# A minibinder against a bacterial DUF1214 domain-containing protein

Target, a DUF1214 domain-containing protein: MKKINTDEISSGEMFGARDFLRDNYLYRYAGAKLGLYGNSRQDALYFGYFVDANHQPLDASKSNYELHFPKGDLPPTKAFWSLTMYDGKTQLLVANPLKRYLLNSTMLKSYKYGPDGSLTLSISHDNPGPAKQPNWLPAPDGPFYCVFRVYLPGDTVLSGTWKKPQLQPSPTSARATTN

Starting binder: SRERVLEMIEGALELARDHPELLPEGEEQALEILRSFEEAGDDREKYMTVYGQLADAVPVMRNKVRQARRQQ

Modelled complex:
Amino acid sequence: MKKINTDEISSGEMFGARDFLRDNYLYRYAGAKLGLYGNSRQDALYFGYFVDANHQPLDASKSNYELHFPKGDLPPTKAFWSLTMYDGKTQLLVANPLKRYLLNSTMLKSYKYGPDGSLTLSISHDNPGPAKQPNWLPAPDGPFYCVFRVYLPGDTVLSGTWKKPQLQPSPTSARATTN
Amino acid sequence: SRERVLEMIEGALELARDHPELLPEGEEQALEILRSFEEAGDDREKYMTVYGQLADAVPVMRNKVRQARRQQ
Repeated sequence: MKKINTDEISSGEMFGARDFLRDNYLYRYAGAKLGLYGNSRQDALYFGYFVDANHQPLDASKSNYELHFPKGDLPPTKAFWSLTMYDGKTQLLVANPLKRYLLNSTMLKSYKYGPDGSLTLSISHDNPGPAKQPNWLPAPDGPFYCVFRVYLPGDTVLSGTWKKPQLQPSPTSARATTN
Repeated sequence: SRERVLEMIEGALELARDHPELLPEGEEQALEILRSFEEAGDDREKYMTVYGQLADAVPVMRNKVRQARRQQ
């Protein structure tokens, strides 16, 4: 039985087409010969969340966070977008009670929307309550980062006219501390 | 590349078959992705949808197996 190498999802694929094009004269040559799809900006763009709106490090032991999309301001895509949570210390996915490691646009019918049609995602270690749980991306009890991926990005994402929203620390949030 | 994506699908399928109790929907999910990959051919939108599905799914599958090992 052939052992499967599951390490092929590498940091290069997380950096998107820019790093792909920079490092791969031979890969481009082989891809053209084999008729393979390119991995360019037109294929995927990735956006990192490493600081909050106040340029402070992300730490879910110290704050809750929100990611807010006004109505109509989700990034245009011909495929889908996703937001994946990573532990800031281990750089691995974060175990949580829901086994939820990402939120994406295939879940658009499941999210709760504000009365104005906006979408607010909750990023916190503790469950934000039943009203917000459909929109909750669980974070570690400590530092974290997220990667927002847009597959087949639309024109405003490609041009930079669309700007990713910033992670806002939740203003009145007091994290529940229980012994 | 198509060969790389196919290898990722085959890897996901083997991982699911090796851990059916940890990944109870994993084999069906991997087979659906394989079917979508075969149907995509040269259609860029379908191909990139399959690629994104793999990029999201494979780390989740590996994480579930790793977490079970840490609890032994």

Each reported effect is computed from a predicted structure, and neither structures nor effects are measured.

## Trial 1: Y51L and A55H

The binder swaps Y51L and A55H raise predicted affinity greatly over the starting design. Both lie in helix 3. Where alanine only grazes the target, H55 reaches target L36, Y37 and Y151 and hydrogen-bonds to the last. L51 largely gives up the tyrosine's packing on Y151, so the pair may trade one ring for a better-placed polar one. The binder shifts, adding contacts with target A79 and F80. This design becomes the reference, the best so far, on which further swaps are made and judged.

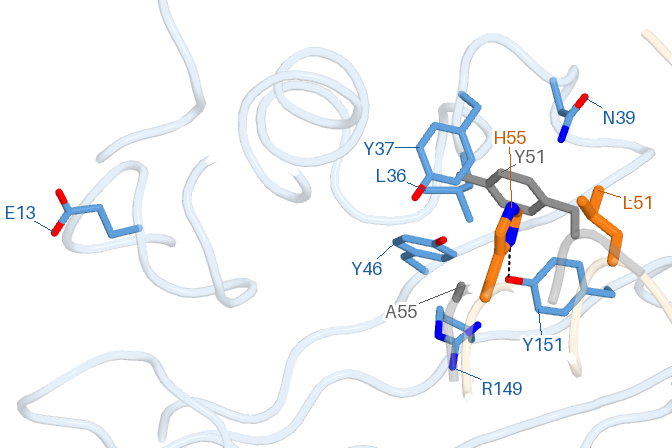
A55H and Y51L near target L36, Y37 and Y151, with old side chains gray, new ones orange and target residues blue. Each close-up shows one of several predicted models, with close polar atoms joined by dashes; only those that persist from model to model count as bonds in the text.

## Trial 2: R44L and Q67V

R44L and Q67V together are predicted to be harmless, with no gain either. Leucine keeps the packing on target L152 but cannot form arginine's salt bridge with target D43, which suggests that the bridge is dispensable. Valine loses only a faint touch on target L92. The reference stands.

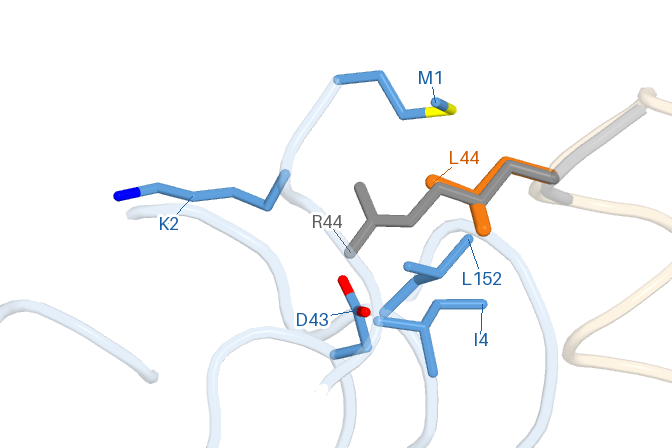
R44L near target D43 and L152, with the old binder laid onto the new pose.

## Trial 3: T49A and P59F

With T49A and P59F, predicted affinity rises. Proline scarcely reaches target L93, whereas F59 packs against T84, Y86 and L93. A broad ring suits this partly aromatic patch, and removing proline may also steady helix 3. A49 packs on target A79 in place of threonine's hydrogen bond to its backbone. As the pose adjusts, binder R70 meets target L92 and binder H55 loses its packing on Y151. Both swaps are carried forward.

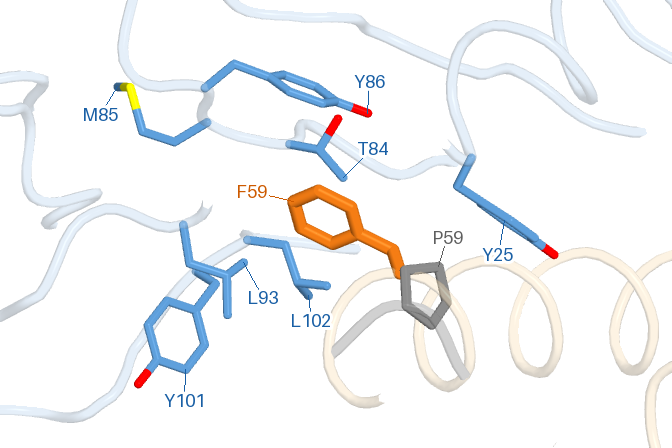
P59F beside target T84, Y86 and L93.

## Trial 4: R44L and R70Y

Combining R44L with R70Y leaves predicted affinity about level. L44 again retains target L152 and gives up D43, while tyrosine fails to keep R70's contact with target L92. Neither arginine appears essential, but the reference keeps both.

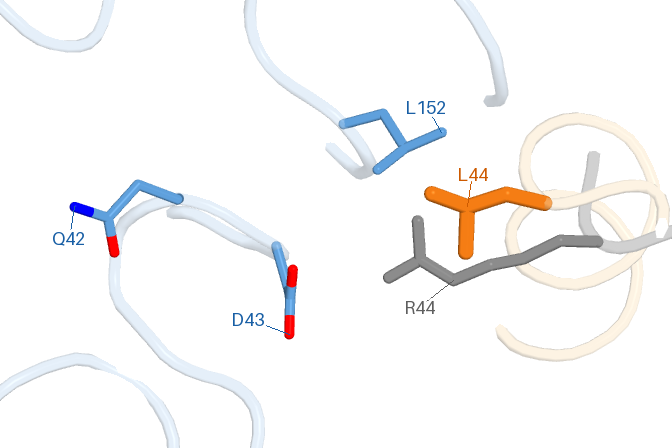
R44L beside target Q42, D43 and L152.

## Trial 5: R44K, E45G, D56E and N63K

The swaps R44K, E45G, D56E and N63K are predicted to be very harmful. No reliable binding arrangement emerges, so only the old contacts offer clues. Binder D56 hydrogen-bonds to target S82 and N104 and forms a salt bridge with R149; glutamate's extra carbon could push the charge out of that network. Glycine also removes the side chain that packs on target K78 and L152, and may loosen the helix. The blame cannot be divided, and all four are dropped.

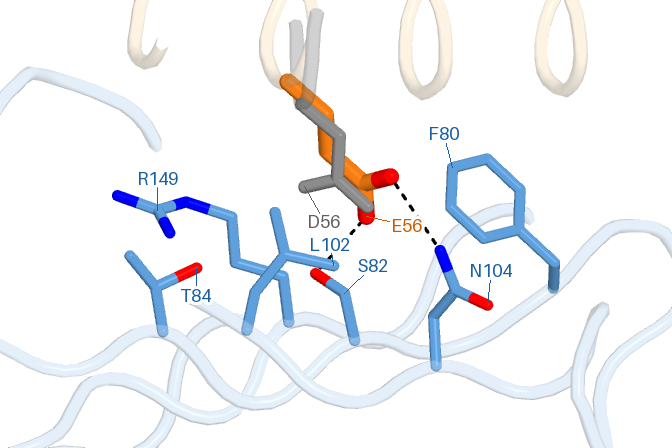
D56E among target S82, N104 and R149.

## Trial 6: R4Q and K64E

Predicted affinity falls with R4Q and K64E. Glutamine, in helix 1, loses arginine's packing on target Y37. E64 adds a hydrogen bond to target Y101 and packs on K99, but the binder moves: its H55 loses the bond to target Y151, and its F59 and N63 leave target L93. These losses may outweigh the gains, which include new packing on target L102. The reference is unchanged.

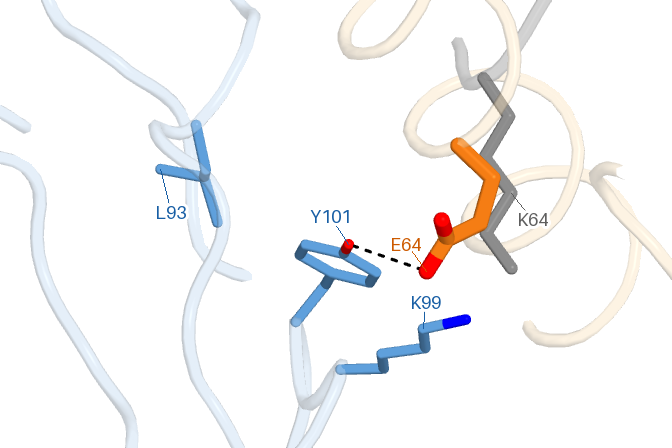
K64E near target K99 and Y101.

## Trial 7: R4Y and Q53R

R4Y paired with Q53R is predicted to be helpful. Each keeps its predecessor's partners, Y4 lying against target Y37 and R53 against target F80 and T106. Tyrosine and arginine both offer flat surfaces suited to aromatic neighbours, but the clearest change is indirect: binder H55 regains its packing on target Y151. Both swaps enter the reference.

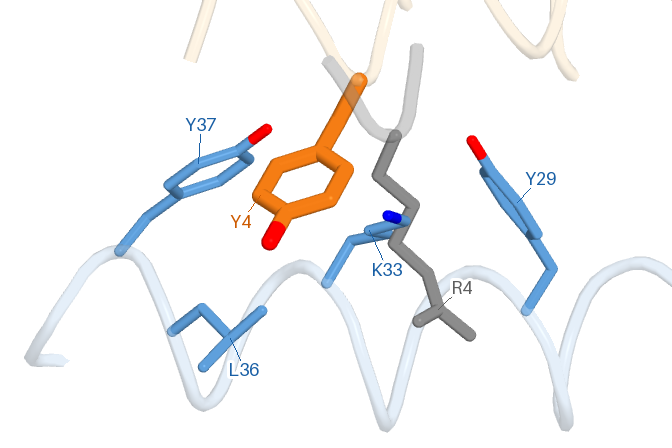
R4Y near target Y29, K33, L36 and Y37.

## Trial 8: E45Y, V58L, F59Y and Q67M

E45Y, V58L, F59Y and Q67M together lift predicted affinity. Y59 keeps phenylalanine's contacts, adds packing on target Y101 and L102, and hydrogen-bonds to the backbone of target M85 and Y101. A hydroxyl anchoring an already packed ring is a plausible source of the gain, though it is not tested alone. Y45 keeps target K78 but loses L152, and M67 packs on target L92 and L93 without glutamine's backbone hydrogen bond. Position 58 has no steady contact before or after. All four are carried forward.

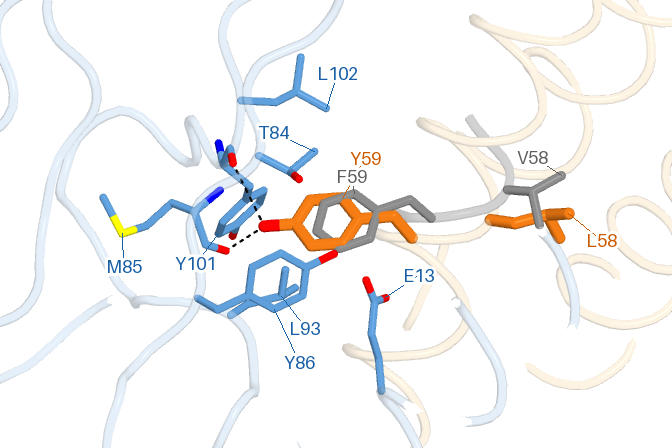
F59Y and V58L, with target T84, M85, Y86, Y101 and L102.

## Trial 9: Y4F and L58V

The pair Y4F and L58V is predicted to be harmful, despite added contacts. In the reference, Y4 now only brushes target N5; F4 packs on target Y29, A30 and K33, and V58 reaches target L26. Meanwhile binder H55 trades its packing on target Y151 for contacts with Y46 and R149. The shifted pose may seat the histidine less well. Neither swap is kept.

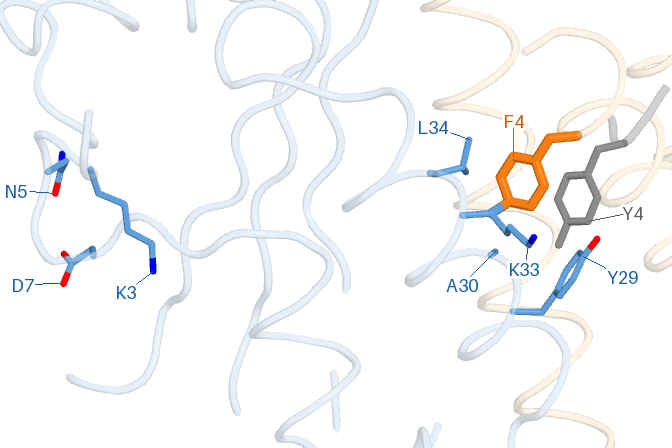
Y4F near target Y29, A30 and K33.

## Trial 10: G52Q and H55Y

G52Q and H55Y send predicted affinity sharply down, leaving no dependable pose. Binder G52 sits just off target F80, R149 and Y151, where a glutamine may find no room. Tyrosine is longer than histidine and might not reproduce its hydrogen bond to target Y151. Either could disrupt the fit, and the reference stands.

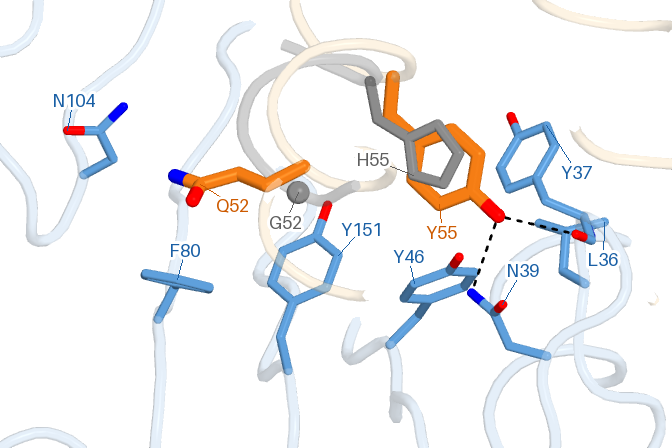
H55Y and G52Q near target Y46, F80 and Y151.

## Trial 11: S1W and L51I

S1W with L51I is predicted to be strongly harmful. Position 1, at the binder's tip, has no steady target contact with either side chain, and isoleucine grazes target Y151 just as leucine does. The pose moves, but these contacts do not explain the loss. Both swaps are discarded.

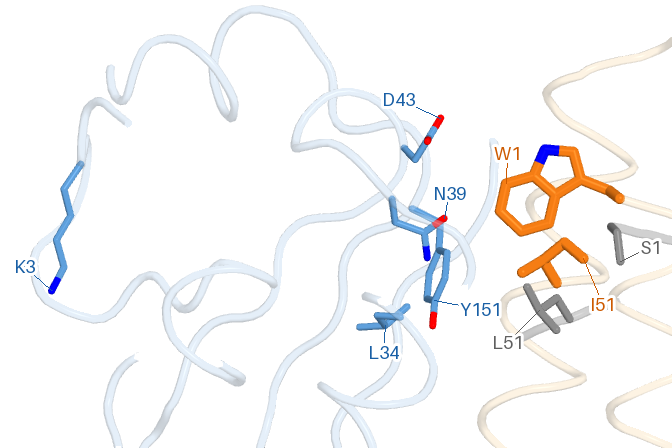
L51I and S1W, with target K3, D43 and Y151.

## Trial 12: Y4Q, Y59H, K64L and R66L

A large fall in predicted affinity follows Y4Q, Y59H, K64L and R66L. H59 packs on and hydrogen-bonds to target Y86, but loses the rest of tyrosine's broad footprint, including the backbone bonds. The smaller ring probably cannot span this patch. L66 also nearly loses target L92, while L64 retains target Y101 and Q4 gives up only a faint contact. None is adopted.

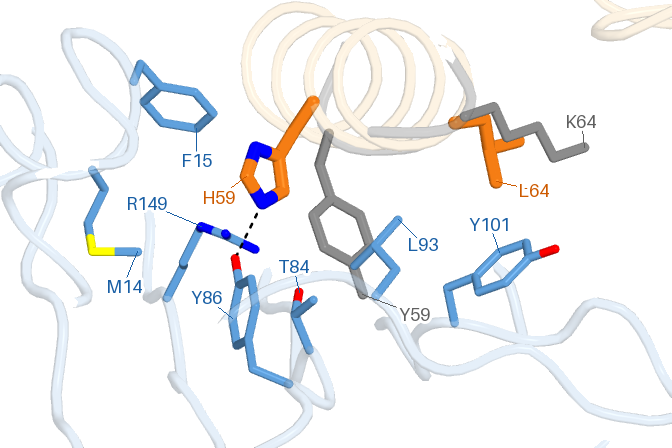
Y59H and K64L near target T84, Y86, L93 and Y101.

## Trial 13: D56E and R66F

For D56E and R66F, the prediction is severe harm, with no credible pose. A second failure involving glutamate strengthens the inference that target S82, N104 and R149 need aspartate's shorter reach. However, replacing the flexible R66 with a rigid ring beside target L92 could also contribute. The reference stays.

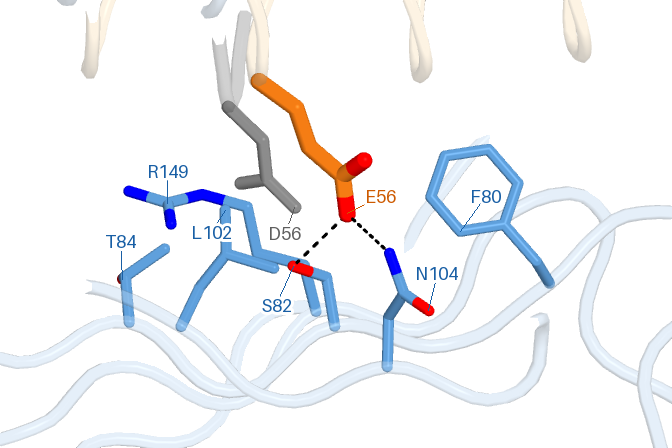
D56E with target F80, S82, N104 and R149.

## Trial 14: R53H and L58V

Under R53H and L58V, predicted affinity declines. Histidine keeps arginine's packing on target F80 and T106, V58 again reaches target L26, and binder R66 gains a hydrogen bond to the backbone of target D23. The contacts give no clear cause, although L58V is shared with the loss in trial 9. Both swaps are set aside.

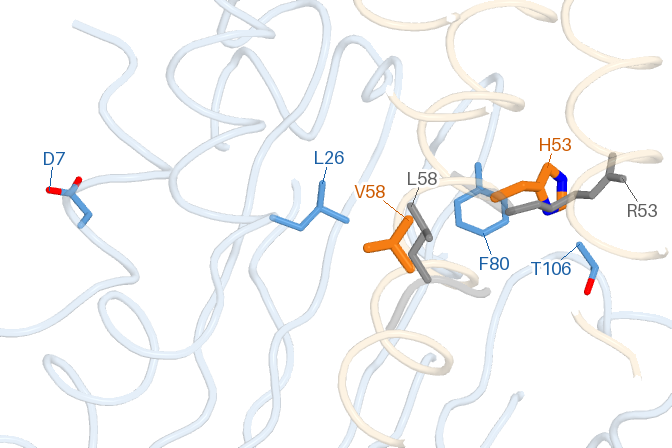
R53H and L58V, with target L26, F80 and T106.

## Trial 15: H55W, D56V, R66S and M67F

H55W, D56V, R66S and M67F lower predicted affinity drastically, and the binder finds no convincing placement. Valine cannot make aspartate's polar bonds to target S82, N104 and R149, and tryptophan may be too bulky beside target Y151. The other two swaps alter side chains that cover target L92 and L93. No single cause can be isolated, and all are rejected.

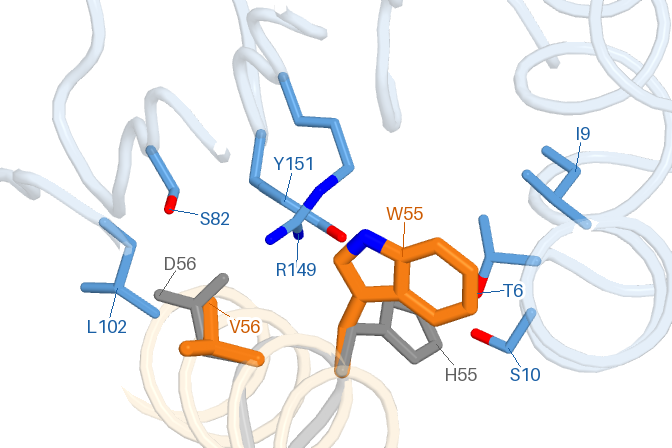
H55W and D56V near target S82, R149 and Y151, with the variant laid onto the earlier design's pose.

## Trial 16: R53I and R66K

R53I and R66K make little difference to predicted affinity. Isoleucine still packs on target F80 and T106, suggesting that position 53 need not be charged. Lysine preserves a long, positive side chain against target L92 and adds a salt bridge with target D7, for no net gain. The reference is retained.

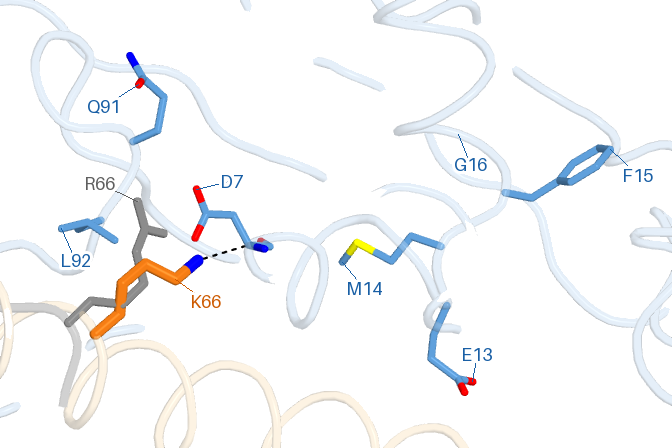
R66K near target D7, Q91 and L92.

## Trial 17: Y45F and R66W

The swaps Y45F and R66W are predicted to be harmful. F45 keeps target K78 and adds L152, and W66 still packs on target L92, so lost contacts are not the explanation. Removing tyrosine's hydroxyl or arginine's charge may carry a cost at these positions. Neither swap is carried forward.

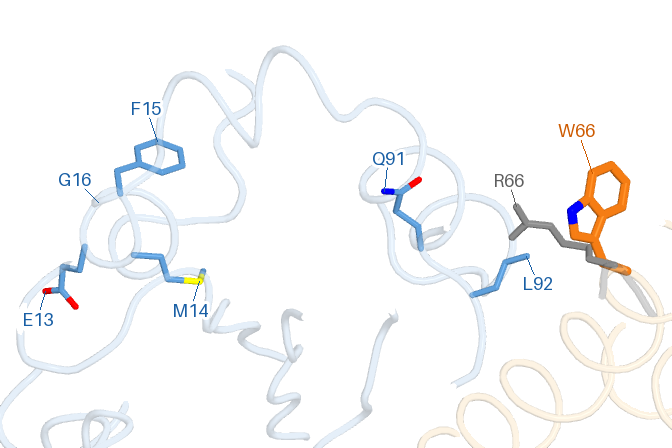
R66W near target M14, Q91 and L92.

## Trial 18: S1Y and A49M

With S1Y and A49M, predicted affinity drops steeply. Methionine extends alanine's contact with target A79 to F80, and its bulk may displace the helix. Position 1 again makes no steady contact, yet an aromatic residue there also accompanies the large loss in trial 11, so the cause is uncertain. The reference is unchanged.

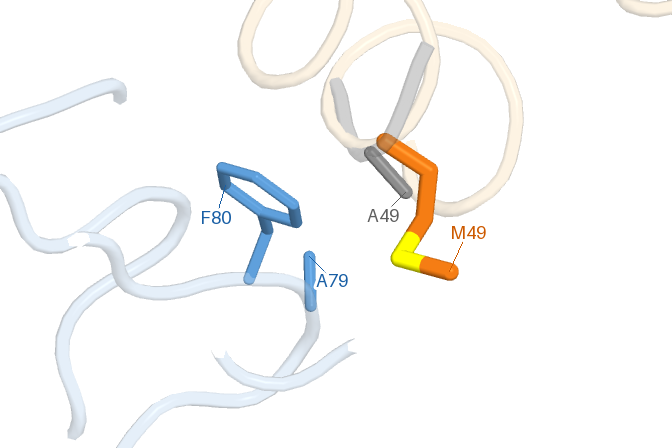
A49M beside target A79 and F80.

## The final design and what the target favors

The best design is that of trial 8, which also carries the swaps of trials 1, 3 and 7. Its predicted affinity is far above that of the start, and its interface is modelled with confidence.

Final binder: SREYVLEMIEGALELARDHPELLPEGEEQALEILRSFEEAGDDRYKYMAVLGRLHDALYVMRNKVRMARRQQ

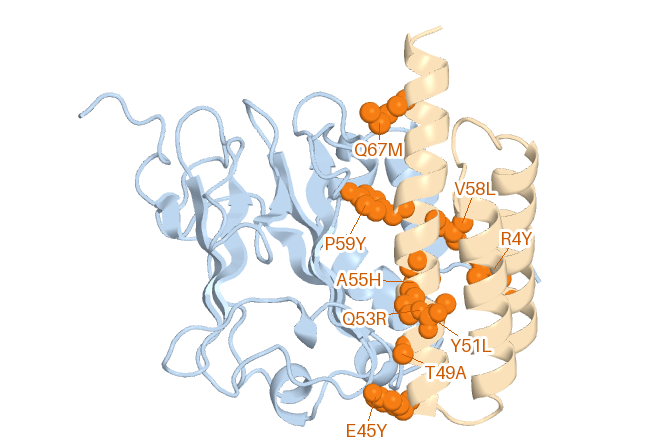
The final complex, with the target pale blue, the binder pale orange and side chains that differ from the start as orange spheres.

The predictions favor a binder that lays helix 3 across the target's strands and adjoining loops. Three binder positions appear central, although none is varied alone. Position 55 favors histidine, a compact ring that hydrogen-bonds to target Y151. Position 56 favors aspartate, a short acid reaching target S82, N104 and R149. Position 59 favors tyrosine, which covers target Y86, L93 and L102 while bonding to the backbone of M85 and Y101.

Around this core, the predictions favor small binder residues at 49 and 52 near target A79 and F80, arginine or isoleucine at 53 against F80, and leucine at 58. Near target L92 and L93, they favor arginine or lysine at 66 and methionine at 67. The salt bridge from binder R44 appears optional.

The changes to avoid, on these predictions, are lengthening or neutralizing binder D56, enlarging H55 or its small neighbours, shrinking Y59, removing the charge at 66 and placing an aromatic residue at position 1. Added contacts alone do not promise higher predicted affinity, especially when the pose shifts and disturbs the central ones.